# Side-chain changes in a minibinder against SsrA-binding protein

The target was SsrA-binding protein from Actinomycetota.

Target sequence: MSEANDRTVATNRRARHAFDLLDTWEAGLVLRGSEVKSLRDAKVQITESFGRPENGEIWLLGLHISPYSMSGGEGMGHDPDRPRKLLLHRAEIRRITERMNLEGLSLIPLRLYFKAGHAKVEIALARGRKLHDKRQALARREADREADRAMARGRRR

Starting binder sequence: MKTMKEQMKEAILALIEANPEYQSVKEPPADARDDEEYFNLLAQLVDYTDEDNEVLERAKAVVEKYEAQ

Predicted complex (target, then binder):
Amino acid sequence: MSEANDRTVATNRRARHAFDLLDTWEAGLVLRGSEVKSLRDAKVQITESFGRPENGEIWLLGLHISPYSMSGGEGMGHDPDRPRKLLLHRAEIRRITERMNLEGLSLIPLRLYFKAGHAKVEIALARGRKLHDKRQALARREADREADRAMARGRRR
Amino acid sequence: MKTMKEQMKEAILALIEANPEYQSVKEPPADARDDEEYFNLLAQLVDYTDEDNEVLERAKAVVEKYEAQ
Repeated sequence: MSEANDRTVATNRRARHAFDLLDTWEAGLVLRGSEVKSLRDAKVQITESFGRPENGEIWLLGLHISPYSMSGGEGMGHDPDRPRKLLLHRAEIRRITERMNLEGLSLIPLRLYFKAGHAKVEIALARGRKLHDKRQALARREADREADRAMARGRRR
Repeated sequence: MKTMKEQMKEAILALIEANPEYQSVKEPPADARDDEEYFNLLAQLVDYTDEDNEVLERAKAVVEKYEAQ
């Protein structure tokens, strides 16, 4: 069986359909205490999230971590949709940022998991596939419509 | 006598002070209530700190101490 010490929390299944995936990295996450607890219960939505370089850091945006309701009824918790700082080595941050800028790539989380008791995210450089597919689909629809018109004209009856 | 939680908090703050790239982390979690939550942050900072100095070595020792209990 796969890694006994790692516990997967969420997998971004749509990433392989939406993107051509390139290099990947393991990053740490800076989390609030309530967020760690919610992640242990797998109360997270990863599919809308993406990485953004900012001032020599990388932030994970659009990650939804549900509030942790076991805090005794007090309003203790977190903003479910707040940006979260990723932790990476300086050289990794520079390389990711440079490639995103030069090649117009996105940074997409693939998997959230616990490793040796603390949270990690696998992130990938990605090239958008969906925009390309939309252009191809539109061209095919236009060709199909023209063929239908030609067929209709040819029937004359 | 310092608790394990206090030792982890001190190590986190020392790492943040010594490494300017951690400025966005400088506020500890306001609602942190157990050692596991501080351990997540400290372990991550230790994993990703490049500068090998006495501050990092002390932080590693605190991580090892927590893991040994």

All structures and binding outcomes described here were computed, and none was measured.

## Asn40Val and Ala43Asp

Both changes fell in the binder's third helix, where Asn40 rested against target Val36 and Ala43 against target His118. Together they were a large setback for predicted binding. No reliable bound arrangement emerged. Losing a polar amide or crowding a charge against His118 could have been responsible, but the two were not separated.

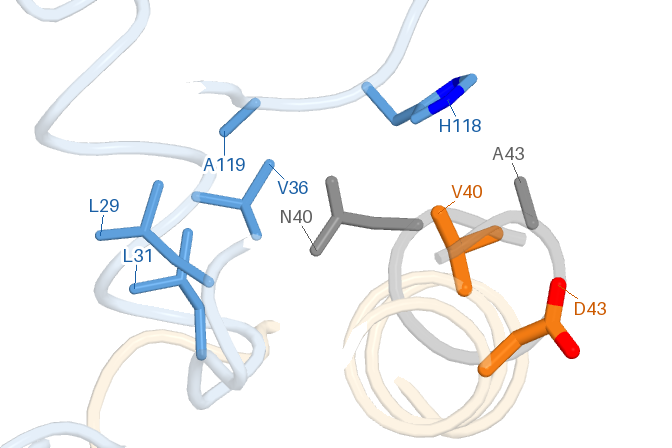
Asn40Val and Ala43Asp overlaid on the earlier pose near target Val36 and His118, with old side chains gray, new ones orange and target residues blue. Throughout, dashed lines are the polar contacts of just the one model drawn; only those that persist from model to model count as bonds in the text.

## Glu36Lys

Glu36, in the same binder helix, formed a salt bridge with target Arg40. The computed verdict on Glu36Lys was sharply reduced binding. The mutant could not be placed on the target with confidence, probably because an attractive charge pair had become a repulsive one.

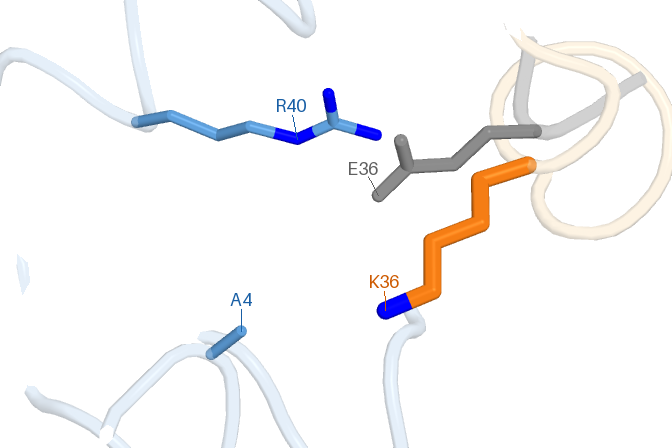
Glu36Lys with target Arg40 and Ala4.

## Glu21Lys

The binder's loop residue Glu21 paired with target Arg90. The modeled complex suggested that Glu21Lys loosened binding greatly. Its position on the target became uncertain, and again the likely cause was a positive charge facing an arginine.

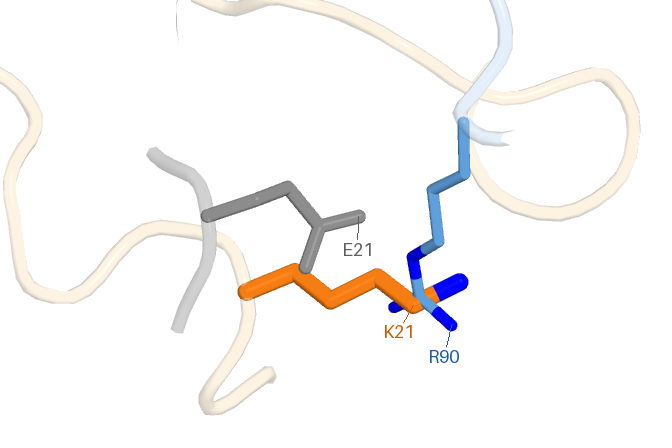
Glu21Lys overlaid on the earlier pose beside target Arg90.

## Asn40Phe

Here binder Asn40, which touched target Val36, was changed alone. The mutant was predicted to bind far less avidly than the working design, still the starting sequence. No convincing complex formed in the model, suggesting that the site lacked room for an aromatic ring.

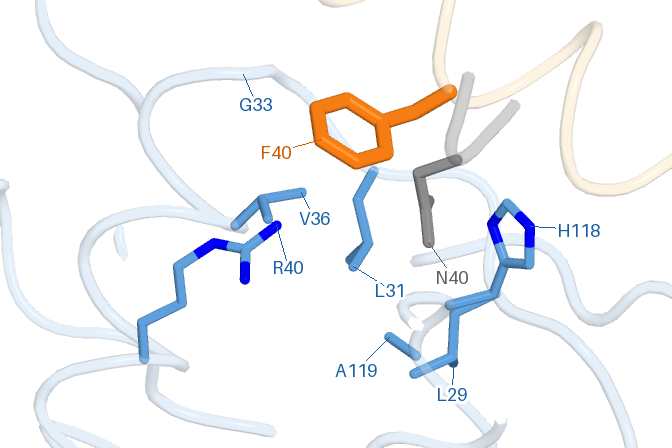
Asn40Phe among target Leu31, Val36, Arg40 and His118.

## Asp47Glu

Asp47, in the binder's third helix, made a salt bridge with Lys120 on a target strand. Owing to Asp47Glu, the predicted complex strengthened, and this mutant became the working design.

Glu47 kept the bridge, although it lay near the like charge of target Glu26. Binder Ala43 lost its contact with target His118, and binder Gln44 its contact with target Gly28. The extra methylene may have let the carboxylate meet the lysine more comfortably, but the contacts alone did not explain the gain.

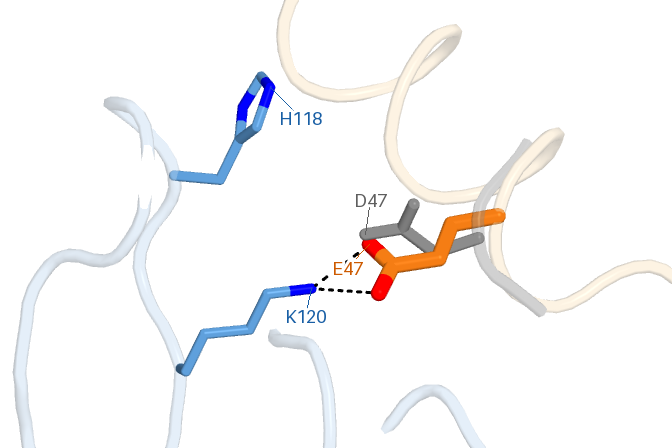
Asp47Glu with target Lys120 and His118.

## Pro20Glu and Gln44Leu

Binder Pro20, in a loop, only grazed target Arg90. Gln44, in the third helix, hydrogen-bonded to the target's Leu29 backbone and Lys120 while lying against Leu87 and His118. The pair severely compromised predicted affinity. No dependable pose remained. Leucine cannot make those side-chain hydrogen bonds, although removing the proline might also have unsettled the loop.

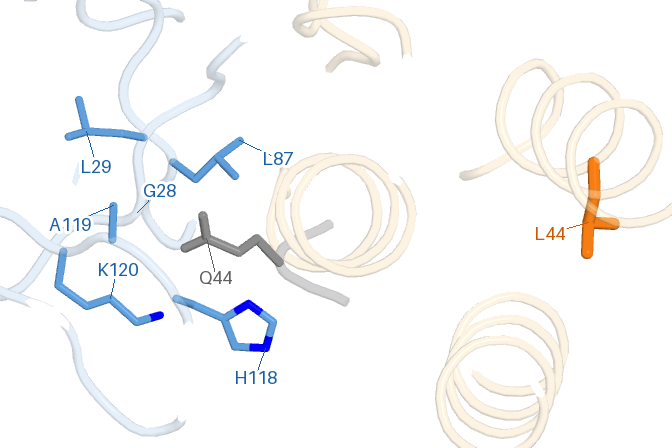
Gln44Leu overlaid on the earlier pose near target Leu29, Leu87, His118 and Lys120.

## Ser24Val

Ser24, in the binder's second helix, hydrogen-bonded to target Glu57 and leaned on Trp59. Introduced into this binder, Ser24Val was a major setback for computed binding. Valine had neither contact and touched target Val30 instead. A small hydroxyl probably suited the spot beside Glu57 better than a branched hydrocarbon.

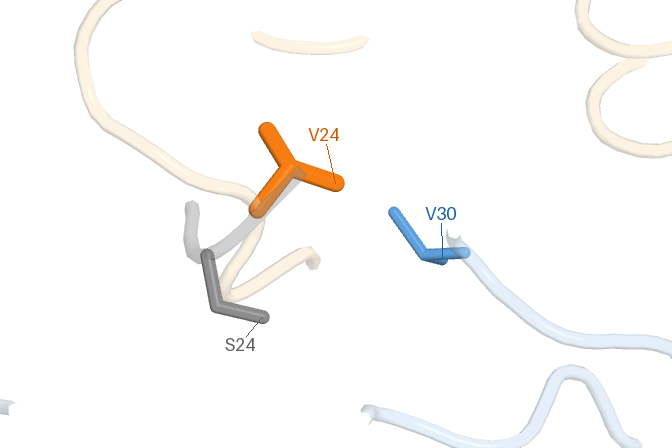
Ser24Val near target Val30, with the old binder overlaid on the new pose.

## Gln44Asn

This change shortened the binder residue that hydrogen-bonded to the target's Leu29 backbone and Lys120. The verdict from the model was greatly reduced binding, with no trustworthy placement of the mutant. Asparagine retained the amide but presumably could not deliver it far enough. Read alongside the leucine mutant, this suggested that the position needed both reach and polarity.

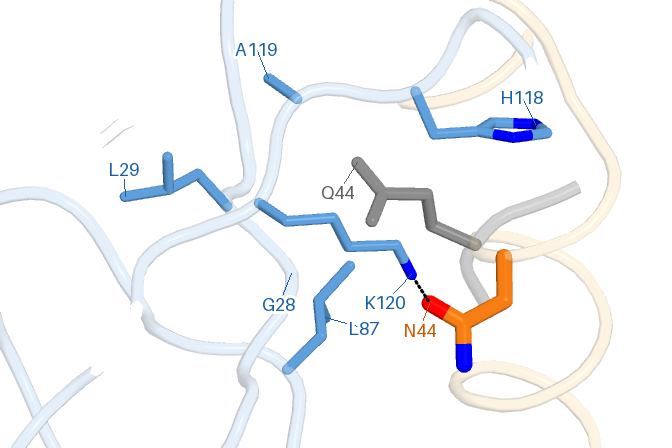
Gln44Asn near target Gly28, Leu29, Leu87 and Lys120.

## Asp34Lys and Tyr48Phe

Binder Asp34, in a loop, had no lasting target contact. Tyr48, in the third helix, lay against target Ala27, Gly28, Leu87, Leu88 and His89, and hydrogen-bonded to the Gly28 backbone, Lys120 and, through its own backbone, His89. The modeled complex suggested that the two changes loosened binding.

Phe48 preserved the packing but none of the hydrogen bonds, while Lys34 approached the positively charged target Lys37. Either the missing hydroxyl or the new repulsion could have accounted for the decline.

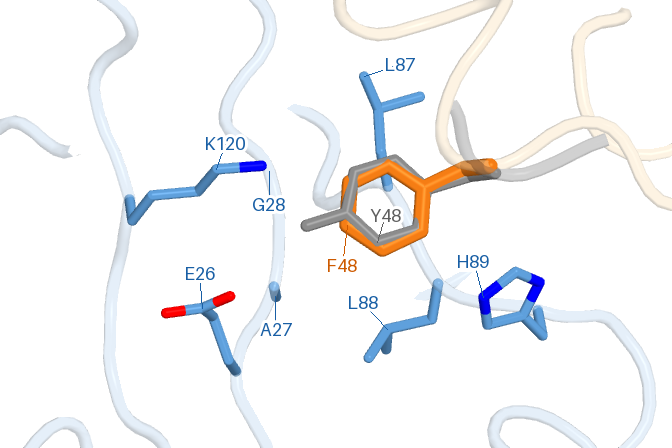
Tyr48Phe among target Ala27, Gly28, Leu87, Leu88, His89 and Lys120.

## Glu47Asp and Tyr48Glu

This mutant returned binder Glu47, the partner of target Lys120, to aspartate and replaced the Tyr48 ring that lay against target Gly28, Leu87 and their neighbors. It was expected to bind far less avidly than the working design.

No credible pose was found. Because the starting binder had docked with Asp47, Tyr48Glu was the likely cause. A carboxylate could hardly replace a broad ring against backbone and leucines.

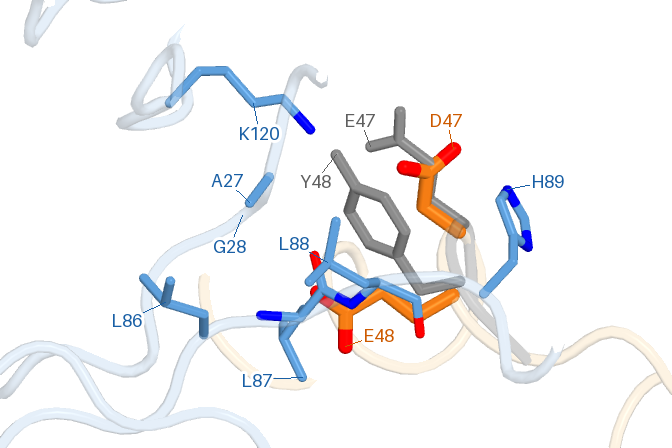
Glu47Asp and Tyr48Glu overlaid on the earlier pose near target Gly28, Leu87, His89 and Lys120.

## Met1Gly and Pro29Leu

Met1, at the binder's amino terminus, made no persistent target contact, while Pro29 in the second helix touched target Arg32. With these changes the computed complex strengthened greatly, and both joined Glu47 in the working design.

Neither new residue held a steady contact with the target. Instead, binder Glu27 gained a salt bridge with target Arg32, and binder Pro28 settled against target Val30. Replacing a proline may have let the helix present these neighbors better, although the effect was never separated from that of Met1Gly.

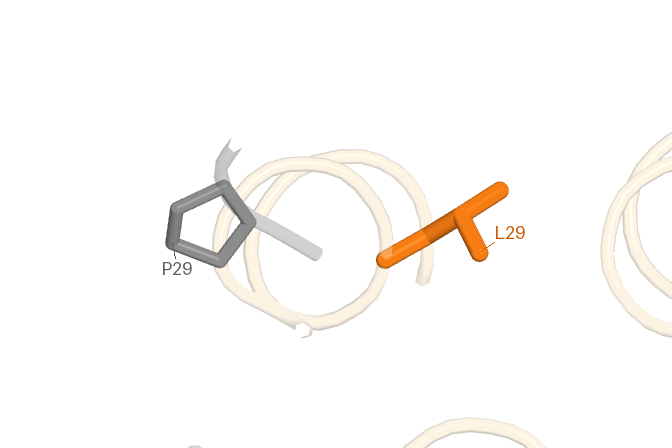
Pro29Leu with the old binder overlaid on the new pose, and no target residue close enough to be drawn.

## Asn40Thr

In the new working design, binder Asn40 hydrogen-bonded to target His118. Asn40Thr left predicted affinity about the same and was not carried forward.

Threonine only brushed His118, and two other contacts disappeared: binder Tyr22 with target Lys85, and binder Phe39 with target His118. The hydrogen bond thus seemed dispensable. A small polar residue may have sufficed here, although valine and phenylalanine had been tried in an earlier background.

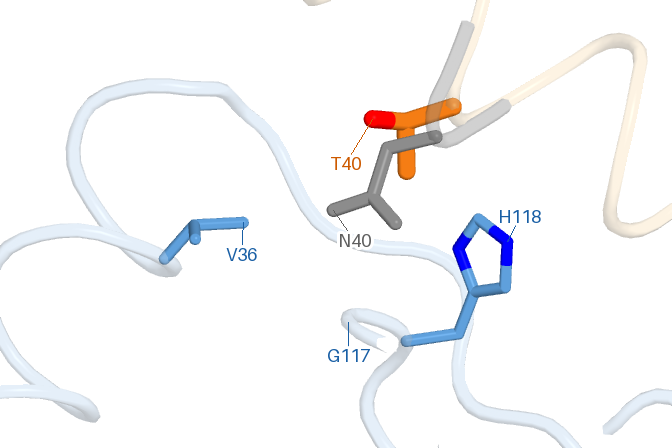
Asn40Thr beside target Val36, Gly117 and His118.

## Glu21Arg

Besides its salt bridge with target Arg90, binder Glu21 now touched target Glu57 and made a backbone hydrogen bond to Lys85. Glu21Arg was a setback for predicted binding.

Arginine kept the backbone bond, formed a salt bridge with target Glu57 and hydrogen-bonded to the Leu88 backbone. However, it sat near the positive charges of target Lys85 and Arg90, and binder Tyr22 and Ser24 lost their packing against Lys85 and Trp59, respectively. As with lysine, losing the favorable pairing with Arg90 probably outweighed any compensation.

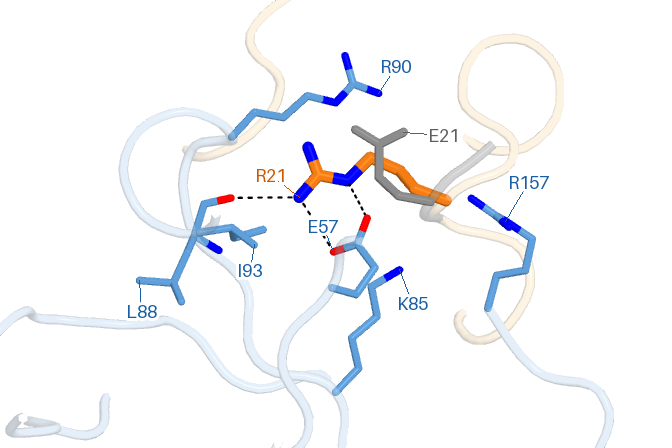
Glu21Arg among target Glu57, Lys85, Leu88 and Arg90.

## Val25Asp and Asp31Tyr

In the binder's second helix, Val25 made slight contact with target Lys85 and Asp31 lay against target Arg32. The computed verdict on the pair was much weaker binding.

The binder shifted on the target, neither new residue found a stable partner, and binder Tyr22 left target Lys85. A new charge at position 25 or a bulky ring at 31 might have displaced the helix.

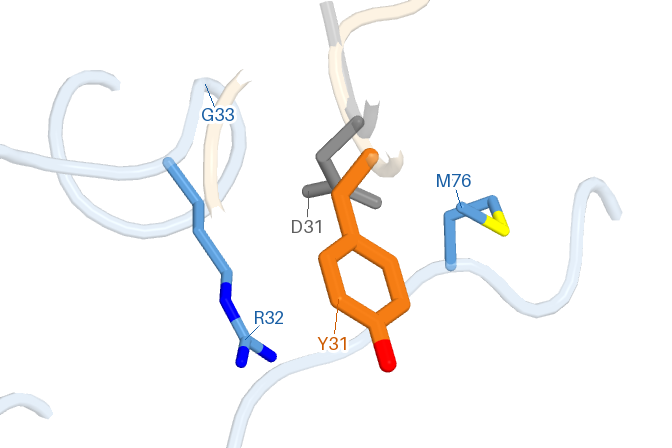
Asp31Tyr with target Arg32, Gly33 and Met76.

## Leu45Ala and Glu47Phe

In the binder's third helix, Leu45 packed against target Leu87, and Glu47 paired with target Lys120 near Glu26. The model suggested that these changes loosened binding drastically, leaving no well-defined complex. A hydrophobic contact had been trimmed and a charge partner removed at once, so their shares of the loss remained unknown.

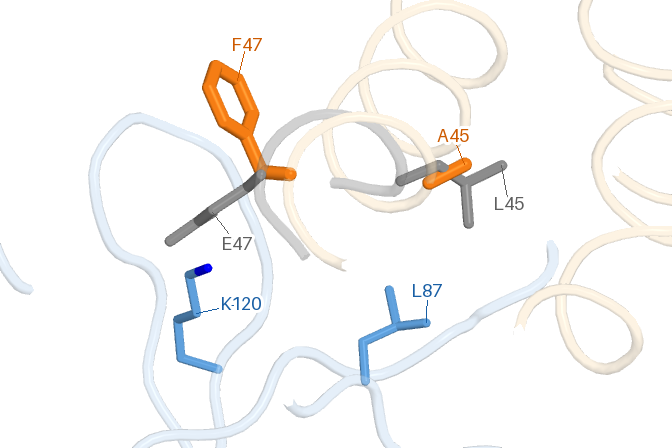
Leu45Ala and Glu47Phe overlaid on the earlier pose near target Leu87 and Lys120.

## Asp31Glu and Asp50Tyr

Binder Asp31 touched target Arg32. Asp50, in the loop after the third helix, lay against target His89 and hydrogen-bonded to both that residue and the Arg90 backbone. The double mutant was predicted to bind far less avidly than the working design.

Glu31 added a salt bridge with Arg32, and Tyr50 packed against and hydrogen-bonded to Arg90, but Asp50's hold on His89 and the Arg90 backbone was gone. That loss was a plausible cause, though neither change was tested alone.

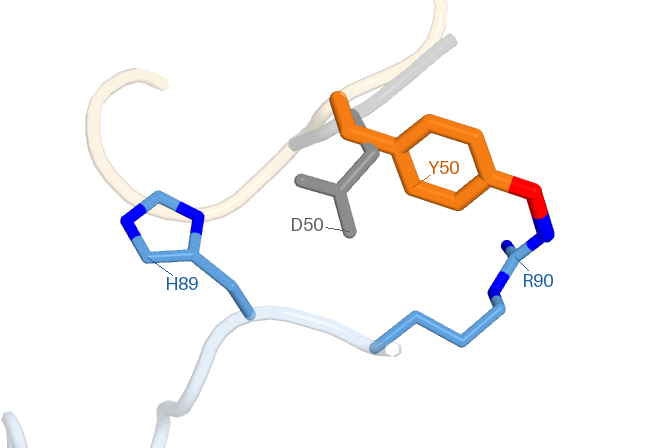
Asp50Tyr beside target His89 and Arg90.

## The final design and the target's preferences

The best design carried Met1Gly, Pro29Leu and Asp47Glu. It was predicted to bind far better than the starting binder, with a confidently modeled interface.

Final binder sequence: GKTMKEQMKEAILALIEANPEYQSVKEPLADARDDEEYFNLLAQLVEYTDEDNEVLERAKAVVEKYEAQ

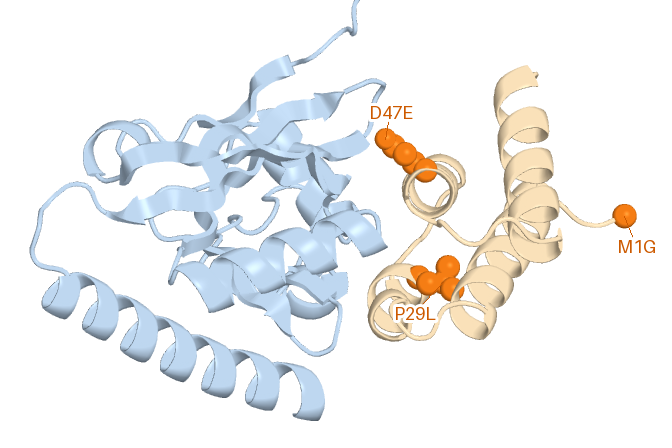
The final complex, with the target pale blue, the binder pale orange and side chains that differ from the start as orange spheres.

The predictions favored a third helix that presented Tyr48, Gln44 and Leu45 to the target strands around Gly28 and Leu87. Binder position 48 appeared to need an aromatic ring, possibly with its hydroxyl, and position 44 an amide long enough to reach the target's Leu29 backbone. Leu45 supplied hydrophobic packing, though it was never changed alone.

Around this core, the models favored acidic binder residues facing basic target residues: Glu21 with Arg90, Glu36 with Arg40, and Glu47, in preference to aspartate, with Lys120. Binder Glu27 and Glu51 added bridges to target Arg32 and Arg90, while Asp50 held target His89. Small polar side chains suited binder positions 24 and 40, and leucine at 29, together with glycine at 1, accompanied better contacts by neighboring residues.

The predictions disfavored positive charges at binder positions 21 and 36, valine at 24, a bulky ring at 40, a shortened amide at 44 and a carboxylate in place of the ring at 48.